# Editing a minibinder against a YCII-related domain-containing protein

The target was a YCII-related domain-containing protein from Acidobacteriaceae.

Target sequence: MPPTRPRAENIPRNLKPYFIALFRAGERWNQTEGAEDLPAQQLTFLRTQFEAGVYRAAGPITDGGPISAMAIIEADSLEAAKSVAAQDPAVVAARLVVEVHTALLPALDAVRAEY

Starting binder sequence: SRKELEELQELIAEMARIYAAGINPGAKGAIRSLIRKLESYIRRVKVPKYRYVAEMMAAELKQILAKLNS

Backbone model:
């Protein structure tokens, strides 16, 4: 029996559209007056987006490069993804600026969230 | 600077060890100690990205500590 082309079965057909937000230092990156609560506000925002299924992963990027944080966003459009990312308190405060890119990734499961 | 990044990586490694040991009431002392180190680092660090990372680490640990105290 010749091998069935396993490409249809072994190639990830589950690549699906996501949006990747990349965050860099913004114009007010050094502003601390009136911003003491901003990290907690950002964490609350992240939790809200995780619970809504909009953010599938997010957090600081900890290396020495210019990207300060990232998010993987599940949304109906690039404009919807940009709109949600722009609501991040650190972006509203201009501490970070965000770029949103399209991507294809294997489906991100919520299995650990159930466990 | 390179020294600031190295110090940040050590703080991240300490956080990783706390998580690996388990987030439970027995971790409170280690969590408080790391928060104190992060706050000191935040006051000294010059690189905005490293300060941002440390601020987010401290905020996360403070929320964990608050849950352990409730």
């Amino acid at each position: 029996m010749p091998p069935t082309r396993p490409r249809a079965e072994n190639i990830p057909r589950n690549l699906k559209p996501y949006f990747i937000a990349l965050f860099r230092a913004g114009e007010r990156w050094n502003q601390t007056e009136g911003a003491e609560d901003l990290p907690a506000q950002q964490l609350t925002f992240l939790r809200t987006q995780f619970e809504a299924g909009v953010y599938r992963a997010a957090g600081p990027i900890t290396d020495g490069g210019p990207i300060s944080a990232m998010a993987i966003i599940e949304a109906d459009s690039l404009e919807a993804a940009k709109s949600v990312a722009a609501q991040d308190p650190a972006v509203v405060a201009a501490r970070l600026v965000v770029e949103v890119h399209t991507a294809l990734l294997p489906a991100l499961d919520a299995v650990r969230a159930e466990y | 600077s390179r020294k600031e990044l190295e110090e940040l990586q050590e703080l991240i490694a300490e956080m990783a060890r706390i998580y690996a040991a388990g987030i439970n009431p027995g971790a409170k002392g280690a969590i408080r100690s790391l928060i104190r180190k992060l706050e000191s680092y935040i006051r000294r660090v010059k690189v905005p990205k490293y300060r941002y990372v440390a601020e987010m680490m401290a905020a996360e640990l403070k929320q964990i500590l608050a849950k352990l105290n409730s």

All structures and binding outcomes described here were computed rather than measured.

## Variant 1

Val53→Ile lengthened a side chain in the binder's third helix that rested against target Thr62. The edit was predicted to be tolerated, with no clear gain, and the starting design remained the baseline. Ile53 touched the same threonine, suggesting that the extra methyl group fitted but added little.

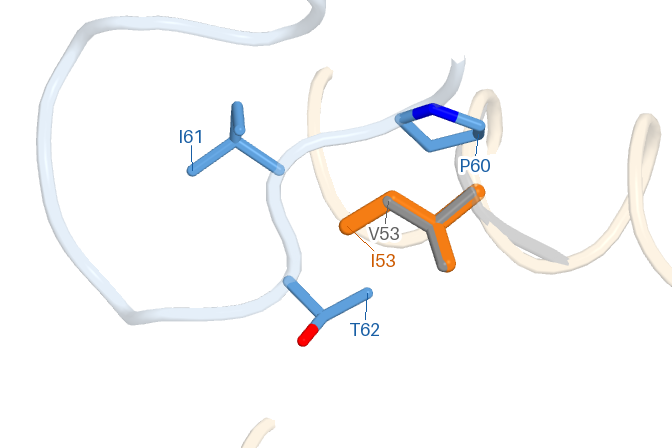
Binder edit Val53→Ile, with the old side chain in gray, the new one in orange, and target Pro60, Ile61 and Thr62 in blue. Each close-up shows one of several predicted models, with close polar atoms joined by dashes; the text counts only contacts that most of the models share.

## Variant 2

Ala16→Ser/Val53→Ile/Ala59→Glu combined that edit with two others. Binder Ala16, in the first helix, had no steady target contact, while in the third helix Val53 touched target Thr62 and Ala59 touched target Pro39. Predicted binding was stronger, and all three edits entered the baseline.

Ser16 stayed off the interface, Ile53 added target Pro60, and Glu59 stretched across target Pro39, Ala40 and Leu43. Packing also shifted elsewhere: binder Pro48 gained target Ala25, for example, while binder Tyr50 lost target Gly64. Glutamate's longer side chain may have covered the target helix better, although its contribution was not isolated.

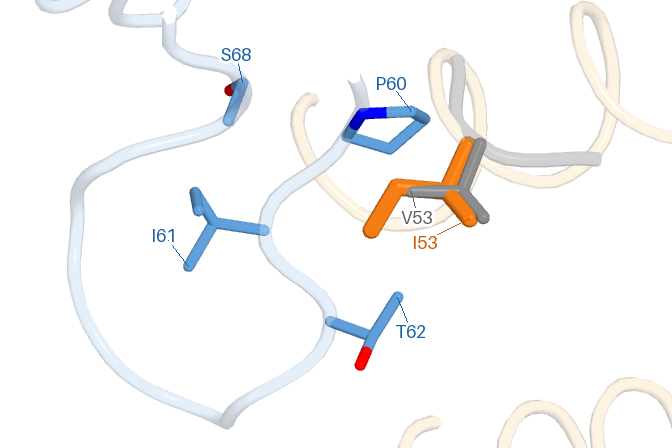
Val53→Ile beside target Pro60, Ile61, Thr62 and Ser68.

## Variant 3

Leu5→Thr/Tyr52→Trp/Glu59→Gln altered three binder contacts. Leu5, in the first helix, lay against target Gly64, and Glu59 covered the target's Pro39 patch. Tyr52, in the third helix, hydrogen-bonded to target Gln42 and nestled among target Ser68, Ala69 and Leu96.

The combination was predicted to be severely damaging and was dropped. No reliable binding arrangement emerged, so new contacts could not be read. Tryptophan may have been too bulky for the tyrosine's site, but the other edits could also have contributed.

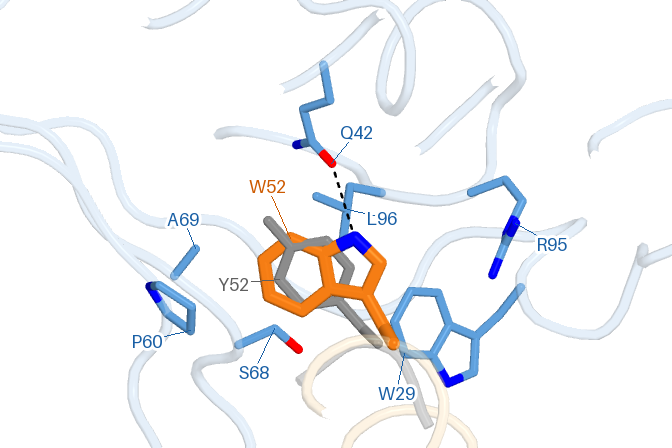
Tyr52→Trp among target residues including Gln42, Ser68, Ala69 and Leu96.

## Variant 4

In Lys46→Arg/Lys49→Arg/Glu60→Gln, the binder's loop residue Lys46 had only grazed target Trp29, as its third-helix Glu60 had target Leu43. Binder Lys49, early in that helix, hydrogen-bonded to the backbone of target Ile61, Asp63, Gly65 and Ile67 and formed a salt bridge with Asp63.

Predicted binding was far weaker, and the baseline stood. The binder could not be placed with confidence. One plausible cause was that arginine's broad, flat tip fitted poorly in a loop gathered around lysine's compact ammonium group.

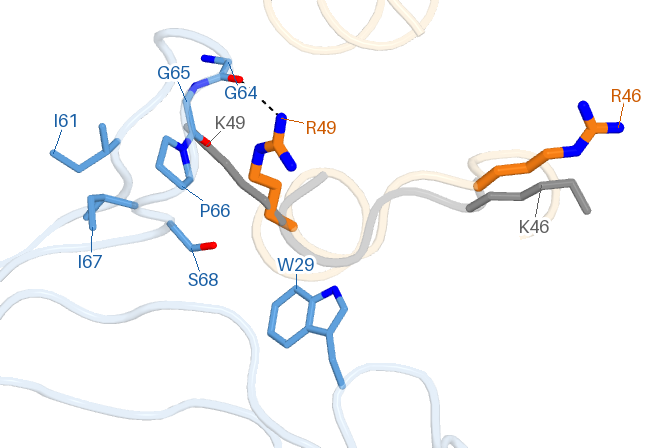
Lys49→Arg and Lys46→Arg with target Trp29, Ile61, Gly65, Ile67 and neighbors.

## Variant 5

Met15→Ile replaced a first-helix binder residue that had no lasting contact with the target. This edit was predicted to stabilize the complex and was carried forward. Ile15 made no steady contact either, so the interface did not explain the gain. A less flexible hydrophobic side chain may have helped the binder's own packing.

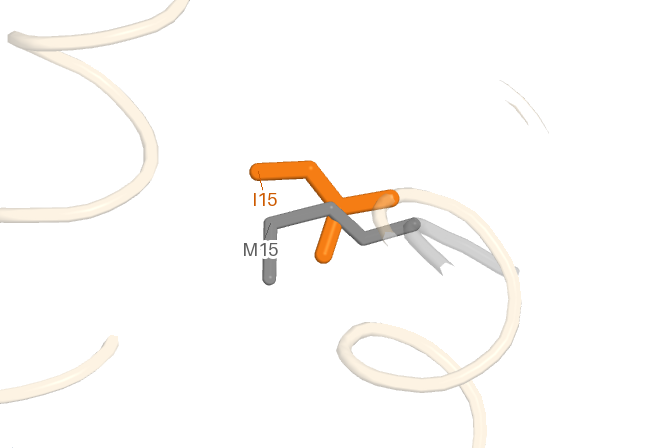
Met15→Ile, with no target residue near enough to be drawn.

## Variant 6

Lys49→Asn changed only the binder lysine that engaged the target loop from Ile61 to Ile67. It was predicted to weaken binding greatly and was not kept. The model gave no dependable bound position. Asparagine is shorter and neutral, so it probably could neither reach the same backbone oxygens nor replace the salt bridge to target Asp63.

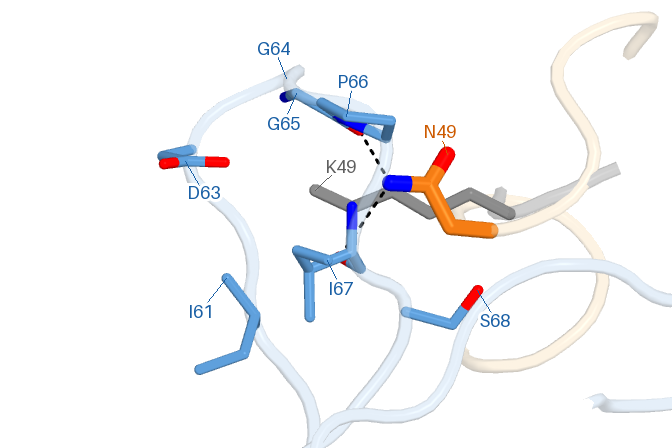
Lys49→Asn beside target Ile61, Asp63, Gly65, Ile67 and adjacent residues.

## Variant 7

Pro48→Asn/Tyr52→Arg/Glu59→Asp ran along the binder's third helix. Pro48 had leaned on target Ala25 and Trp29, Tyr52 on target Gln42 and Leu96, and Glu59 on target Pro39, Ala40 and Leu43.

The set was predicted to destabilize the complex severely and was discarded. With the binder's placement uncertain, no single edit could be blamed. Exchanging two rings for polar side chains and shortening a third residue may have removed too much packing.

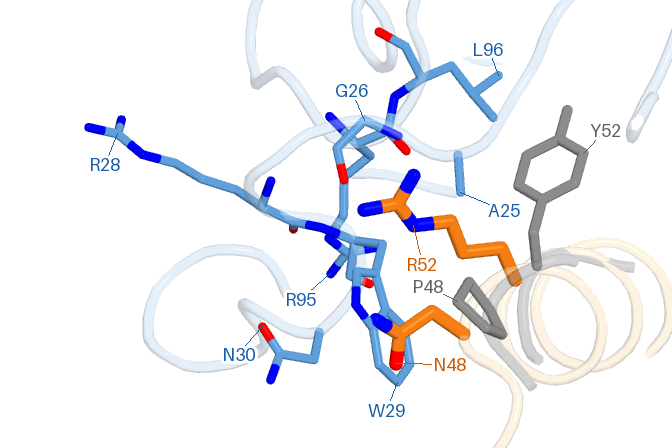
Tyr52→Arg and Pro48→Asn, overlaid on the baseline pose, near target Ala25, Trp29, Arg95 and Leu96.

## Variant 8

Lys46→Ser/Tyr52→Gln/Glu55→Tyr involved the binder's light contact with target Trp29, its hydrogen bond to target Gln42, and a salt bridge from third-helix Glu55 to target Arg95. Predicted binding was much weaker, leaving the baseline unchanged. No trustworthy complex was obtained. Glutamine lacks an aromatic face and tyrosine lacks glutamate's charge, and either loss could have mattered.

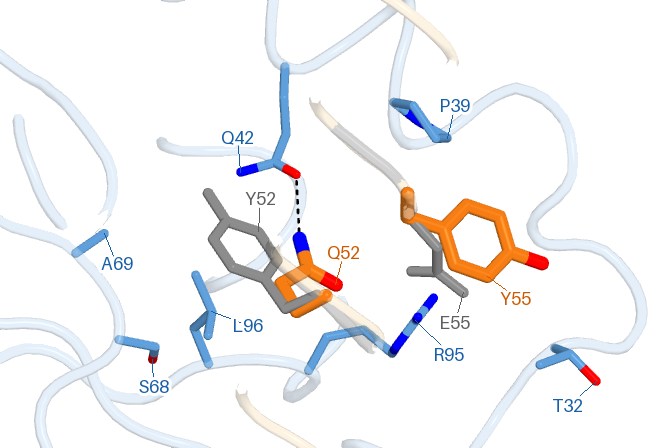
Tyr52→Gln and Glu55→Tyr with target residues including Pro39, Gln42, Arg95 and Leu96.

## Variant 9

Tyr52→Phe removed just the hydroxyl from the binder ring that touched target Leu96 and hydrogen-bonded to target Gln42. The edit was predicted to weaken binding, so tyrosine stayed.

Phe52 sat against target Ser68, Ala69 and Leu96 but lost Gln42. Binder Pro48 lost target Ala25, while binder Arg51 gave up its packing with target Trp29 and approached the like-charged target Arg95. The hydroxyl therefore seemed to help position both the ring and its neighbors.

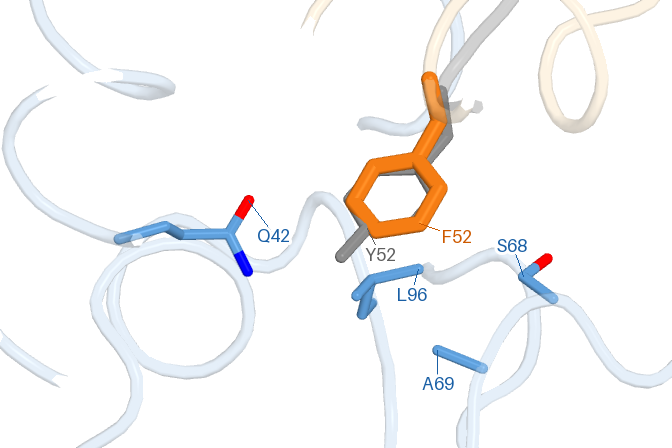
Tyr52→Phe amid target Gln42, Ser68, Ala69 and Leu96.

## Variant 10

Leu5→Tyr/Gly26→Ala/Glu59→Leu placed one edit in each binder helix. Leu5 had touched target Asp63 and Gly64, Gly26 had no regular target partner, and Glu59 lay over target Pro39, Ala40 and Leu43.

Together they were predicted to be highly damaging, and none was retained. The binding geometry was unresolved, leaving the cause open. A larger ring might have crowded the target loop, or losing the glycine might have strained the binder.

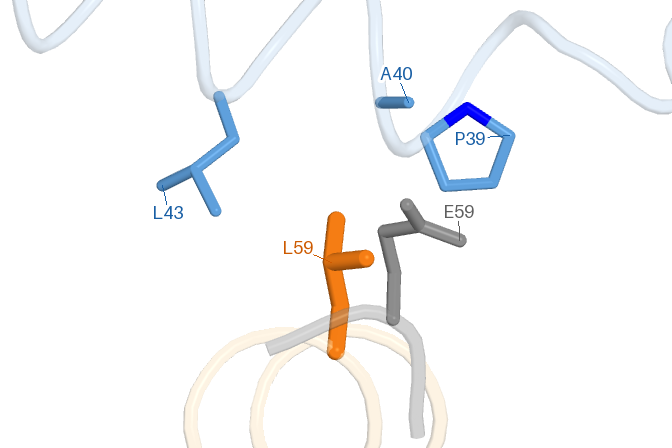
Glu59→Leu facing target Pro39, Ala40 and Leu43.

## Variant 11

Ile53→Val restored the binder's original residue where isoleucine now touched target Pro60. Predicted binding was about the same, and the baseline kept Ile53. Valine also reached Pro60, and binder Tyr50 regained target Gly64. As in variant 1, either branched hydrophobic side chain appeared sufficient.

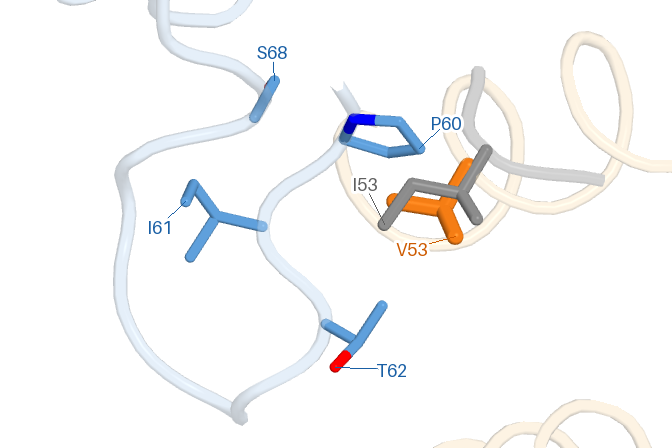
Ile53→Val next to target Pro60, Ile61, Thr62 and Ser68.

## Variant 12

Leu5→Ser/Lys49→Tyr/Glu59→Tyr replaced two binder residues that met the target loop around Asp63, plus the glutamate over target Pro39. The variant was predicted to weaken binding sharply and was set aside. It yielded no credible set of contacts. Given variant 6, losing Lys49 could have been enough, though the other edits were not tested separately.

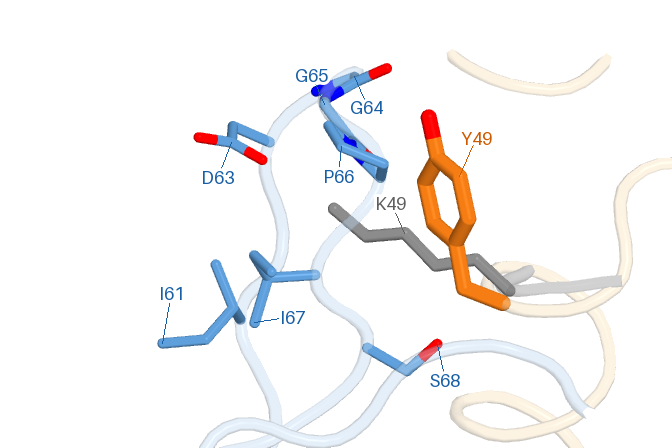
Lys49→Tyr, superimposed on the baseline pose, with target Ile61, Asp63, Gly65 and Ile67.

## Variant 13

Before Leu5→Asp/Tyr52→Trp/Glu59→Lys, binder Leu5 adjoined target Asp63 and Gly64, Tyr52 bonded to target Gln42, and Glu59 covered the target's Pro39 patch. The edits were predicted to destabilize the complex greatly, so the baseline held. The binder found no convincing position. Besides tryptophan's bulk and the charge reversal, repulsion between binder Asp5 and target Asp63 was a possible cause.

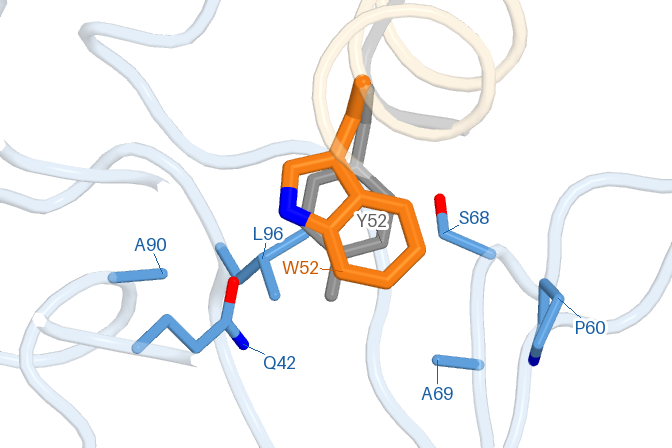
Tyr52→Trp, laid onto the baseline pose, near target Gln42, Pro60, Ser68 and Leu96.

## Variant 14

Glu60→Asp shortened a third-helix binder residue that only brushed target Leu43. Predicted binding was weaker, and glutamate was retained. Asp60 made the same marginal contact, so the interface offered no explanation. Aspartate's lower preference for helices may have unsettled the main binding helix.

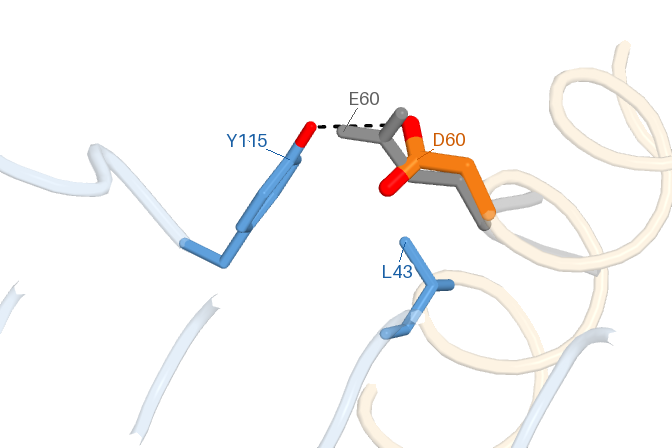
Glu60→Asp with target Leu43 and Tyr115.

## Variant 15

Leu5→Ile/Glu59→Asp/Gln63→Glu exchanged three binder residues for close relatives. Leu5 had contacted target Asp63 and Gly64, Glu59 the target helix around Pro39, and third-helix Gln63 had hydrogen-bonded to target Arg47.

This variant was predicted to be very damaging and was not adopted. Its contacts could not be assigned reliably. Aspartate may have cost both reach and helix stability, but the three effects could not be separated.

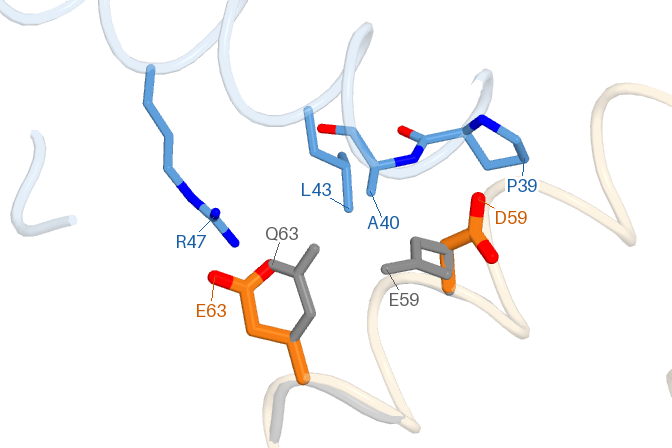
Glu59→Asp and Gln63→Glu, overlaid on the baseline pose, with target Pro39, Ala40, Leu43 and Arg47.

## Variant 16

Gln63→Glu alone put a negative charge on the binder's hydrogen-bond partner for target Arg47. It was predicted to destabilize the complex, and Gln63 remained.

Glu63 did form a salt bridge with that arginine. An exposed ion pair may not repay the cost of displacing water, and nearby binder Glu59 and Glu60 may have repelled the added charge. The loss was smaller than in variant 15, suggesting that the accompanying edits had contributed there.

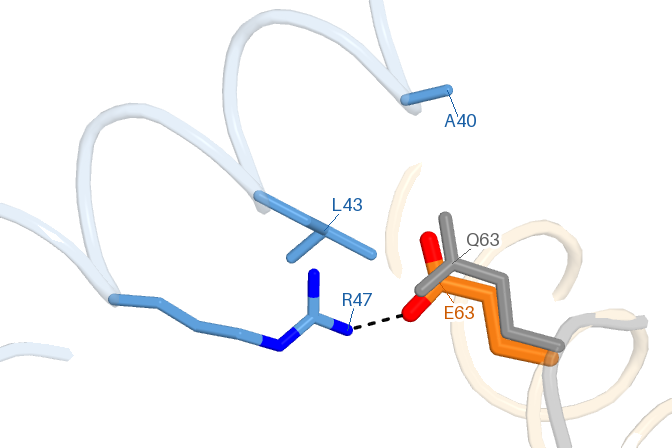
Gln63→Glu near target Ala40, Leu43 and Arg47.

## Variant 17

Val47→Ser/Met57→Ala/Lys67→Glu changed one binder loop residue and two in the third helix, none in steady contact with the target. The trio was predicted to be advantageous and joined the baseline. The new residues also lacked target partners, leaving the gain unexplained by contacts. A polar loop residue or a helix-favoring alanine might have supported the binder's fold.

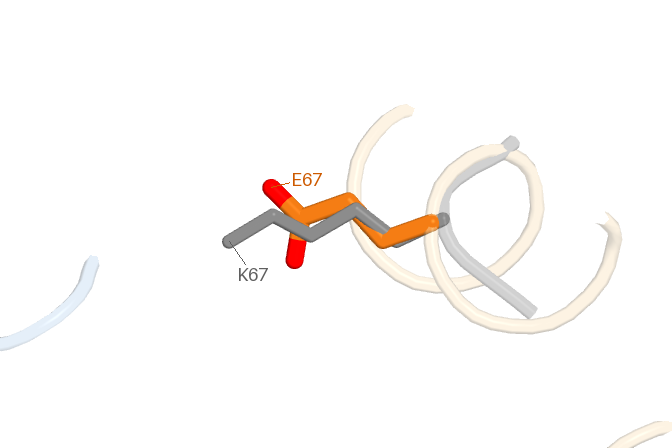
Lys67→Glu, with no target residue within drawing distance.

## Variant 18

Tyr19→Lys/Glu39→Lys affected the binder's first and second helices, at positions without persistent target contacts. The pair was predicted to strengthen binding, and both edits were kept. Neither lysine engaged the target steadily. The benefit was presumably indirect, perhaps through the binder's more positive charge or altered interactions between its helices.

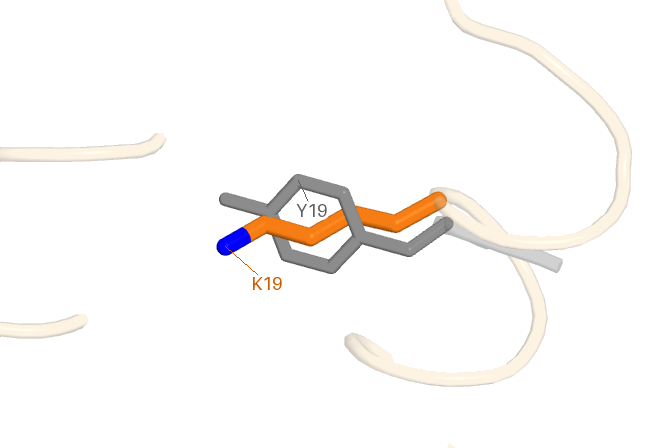
Tyr19→Lys, with no target residue close enough to show.

## Variant 19

In Leu5→Phe/Tyr52→Trp/Glu59→Lys, the outgoing binder leucine had touched target Asp63, the tyrosine target Gln42, Ser68 and Leu96, and the glutamate target Pro39, Ala40 and Leu43. Predicted binding was far weaker, and the edits were rejected.

No well-defined complex resulted. Every variant with Trp52 had fared similarly, consistent with a poor fit, but each also changed binder positions 5 and 59.

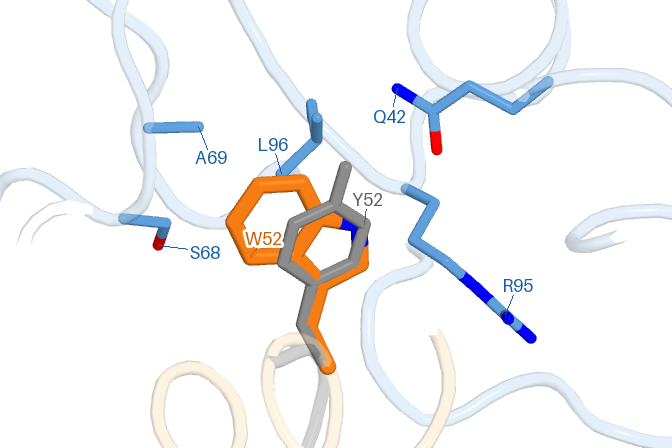
Tyr52→Trp, superimposed on the baseline pose, among target Gln42, Ser68, Ala69, Arg95 and Leu96.

## The resulting design

Variant 18 was the best overall, with far stronger predicted binding than the start. It carried Met15→Ile/Ala16→Ser/Tyr19→Lys/Glu39→Lys/Val47→Ser/Val53→Ile/Met57→Ala/Ala59→Glu/Lys67→Glu.

Final binder sequence: SRKELEELQELIAEISRIKAAGINPGAKGAIRSLIRKLKSYIRRVKSPKYRYIAEMAAEELKQILAELNS

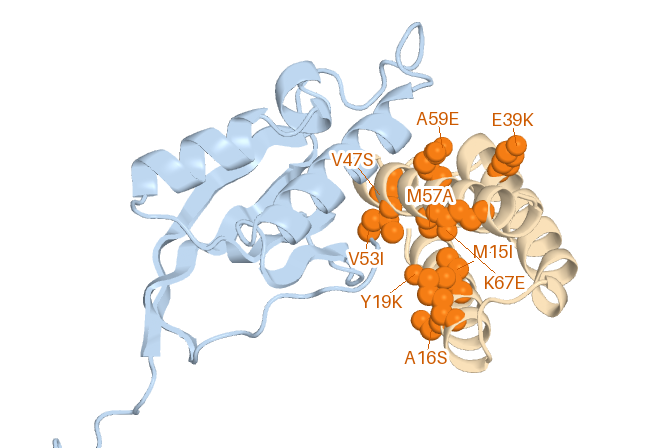
The final complex, with the target in pale blue, the binder in pale orange, and side chains that differ from the start as orange spheres.

## What this target wants from a binder

The predictions favored an interface carried by the binder's third helix. The clearest preferences were lysine at position 49, reaching the target loop's backbone and Asp63, and tyrosine at 52, combining ring packing with a hydrogen bond to target Gln42. Binder position 53 accepted valine or isoleucine, position 60 favored glutamate over aspartate, and position 63 favored neutral glutamine over glutamate opposite target Arg47.

Other modelled contacts were never tested singly. Binder Pro48 and Arg51 met target Trp29, binder Glu55 paired with target Arg95, and the long side chains of binder Met56 and Glu59 covered target Pro39 and Leu43. From the first helix, binder Leu5, Gln9 and Ile12 lined the target loop at Thr62 and Asp63.

The predictions argued against replacing binder Lys49 or Tyr52, changing several established contacts at once, or assuming that a new salt bridge would help. They favored preserving this binding face while adjusting residues away from it, where most of the retained edits lay.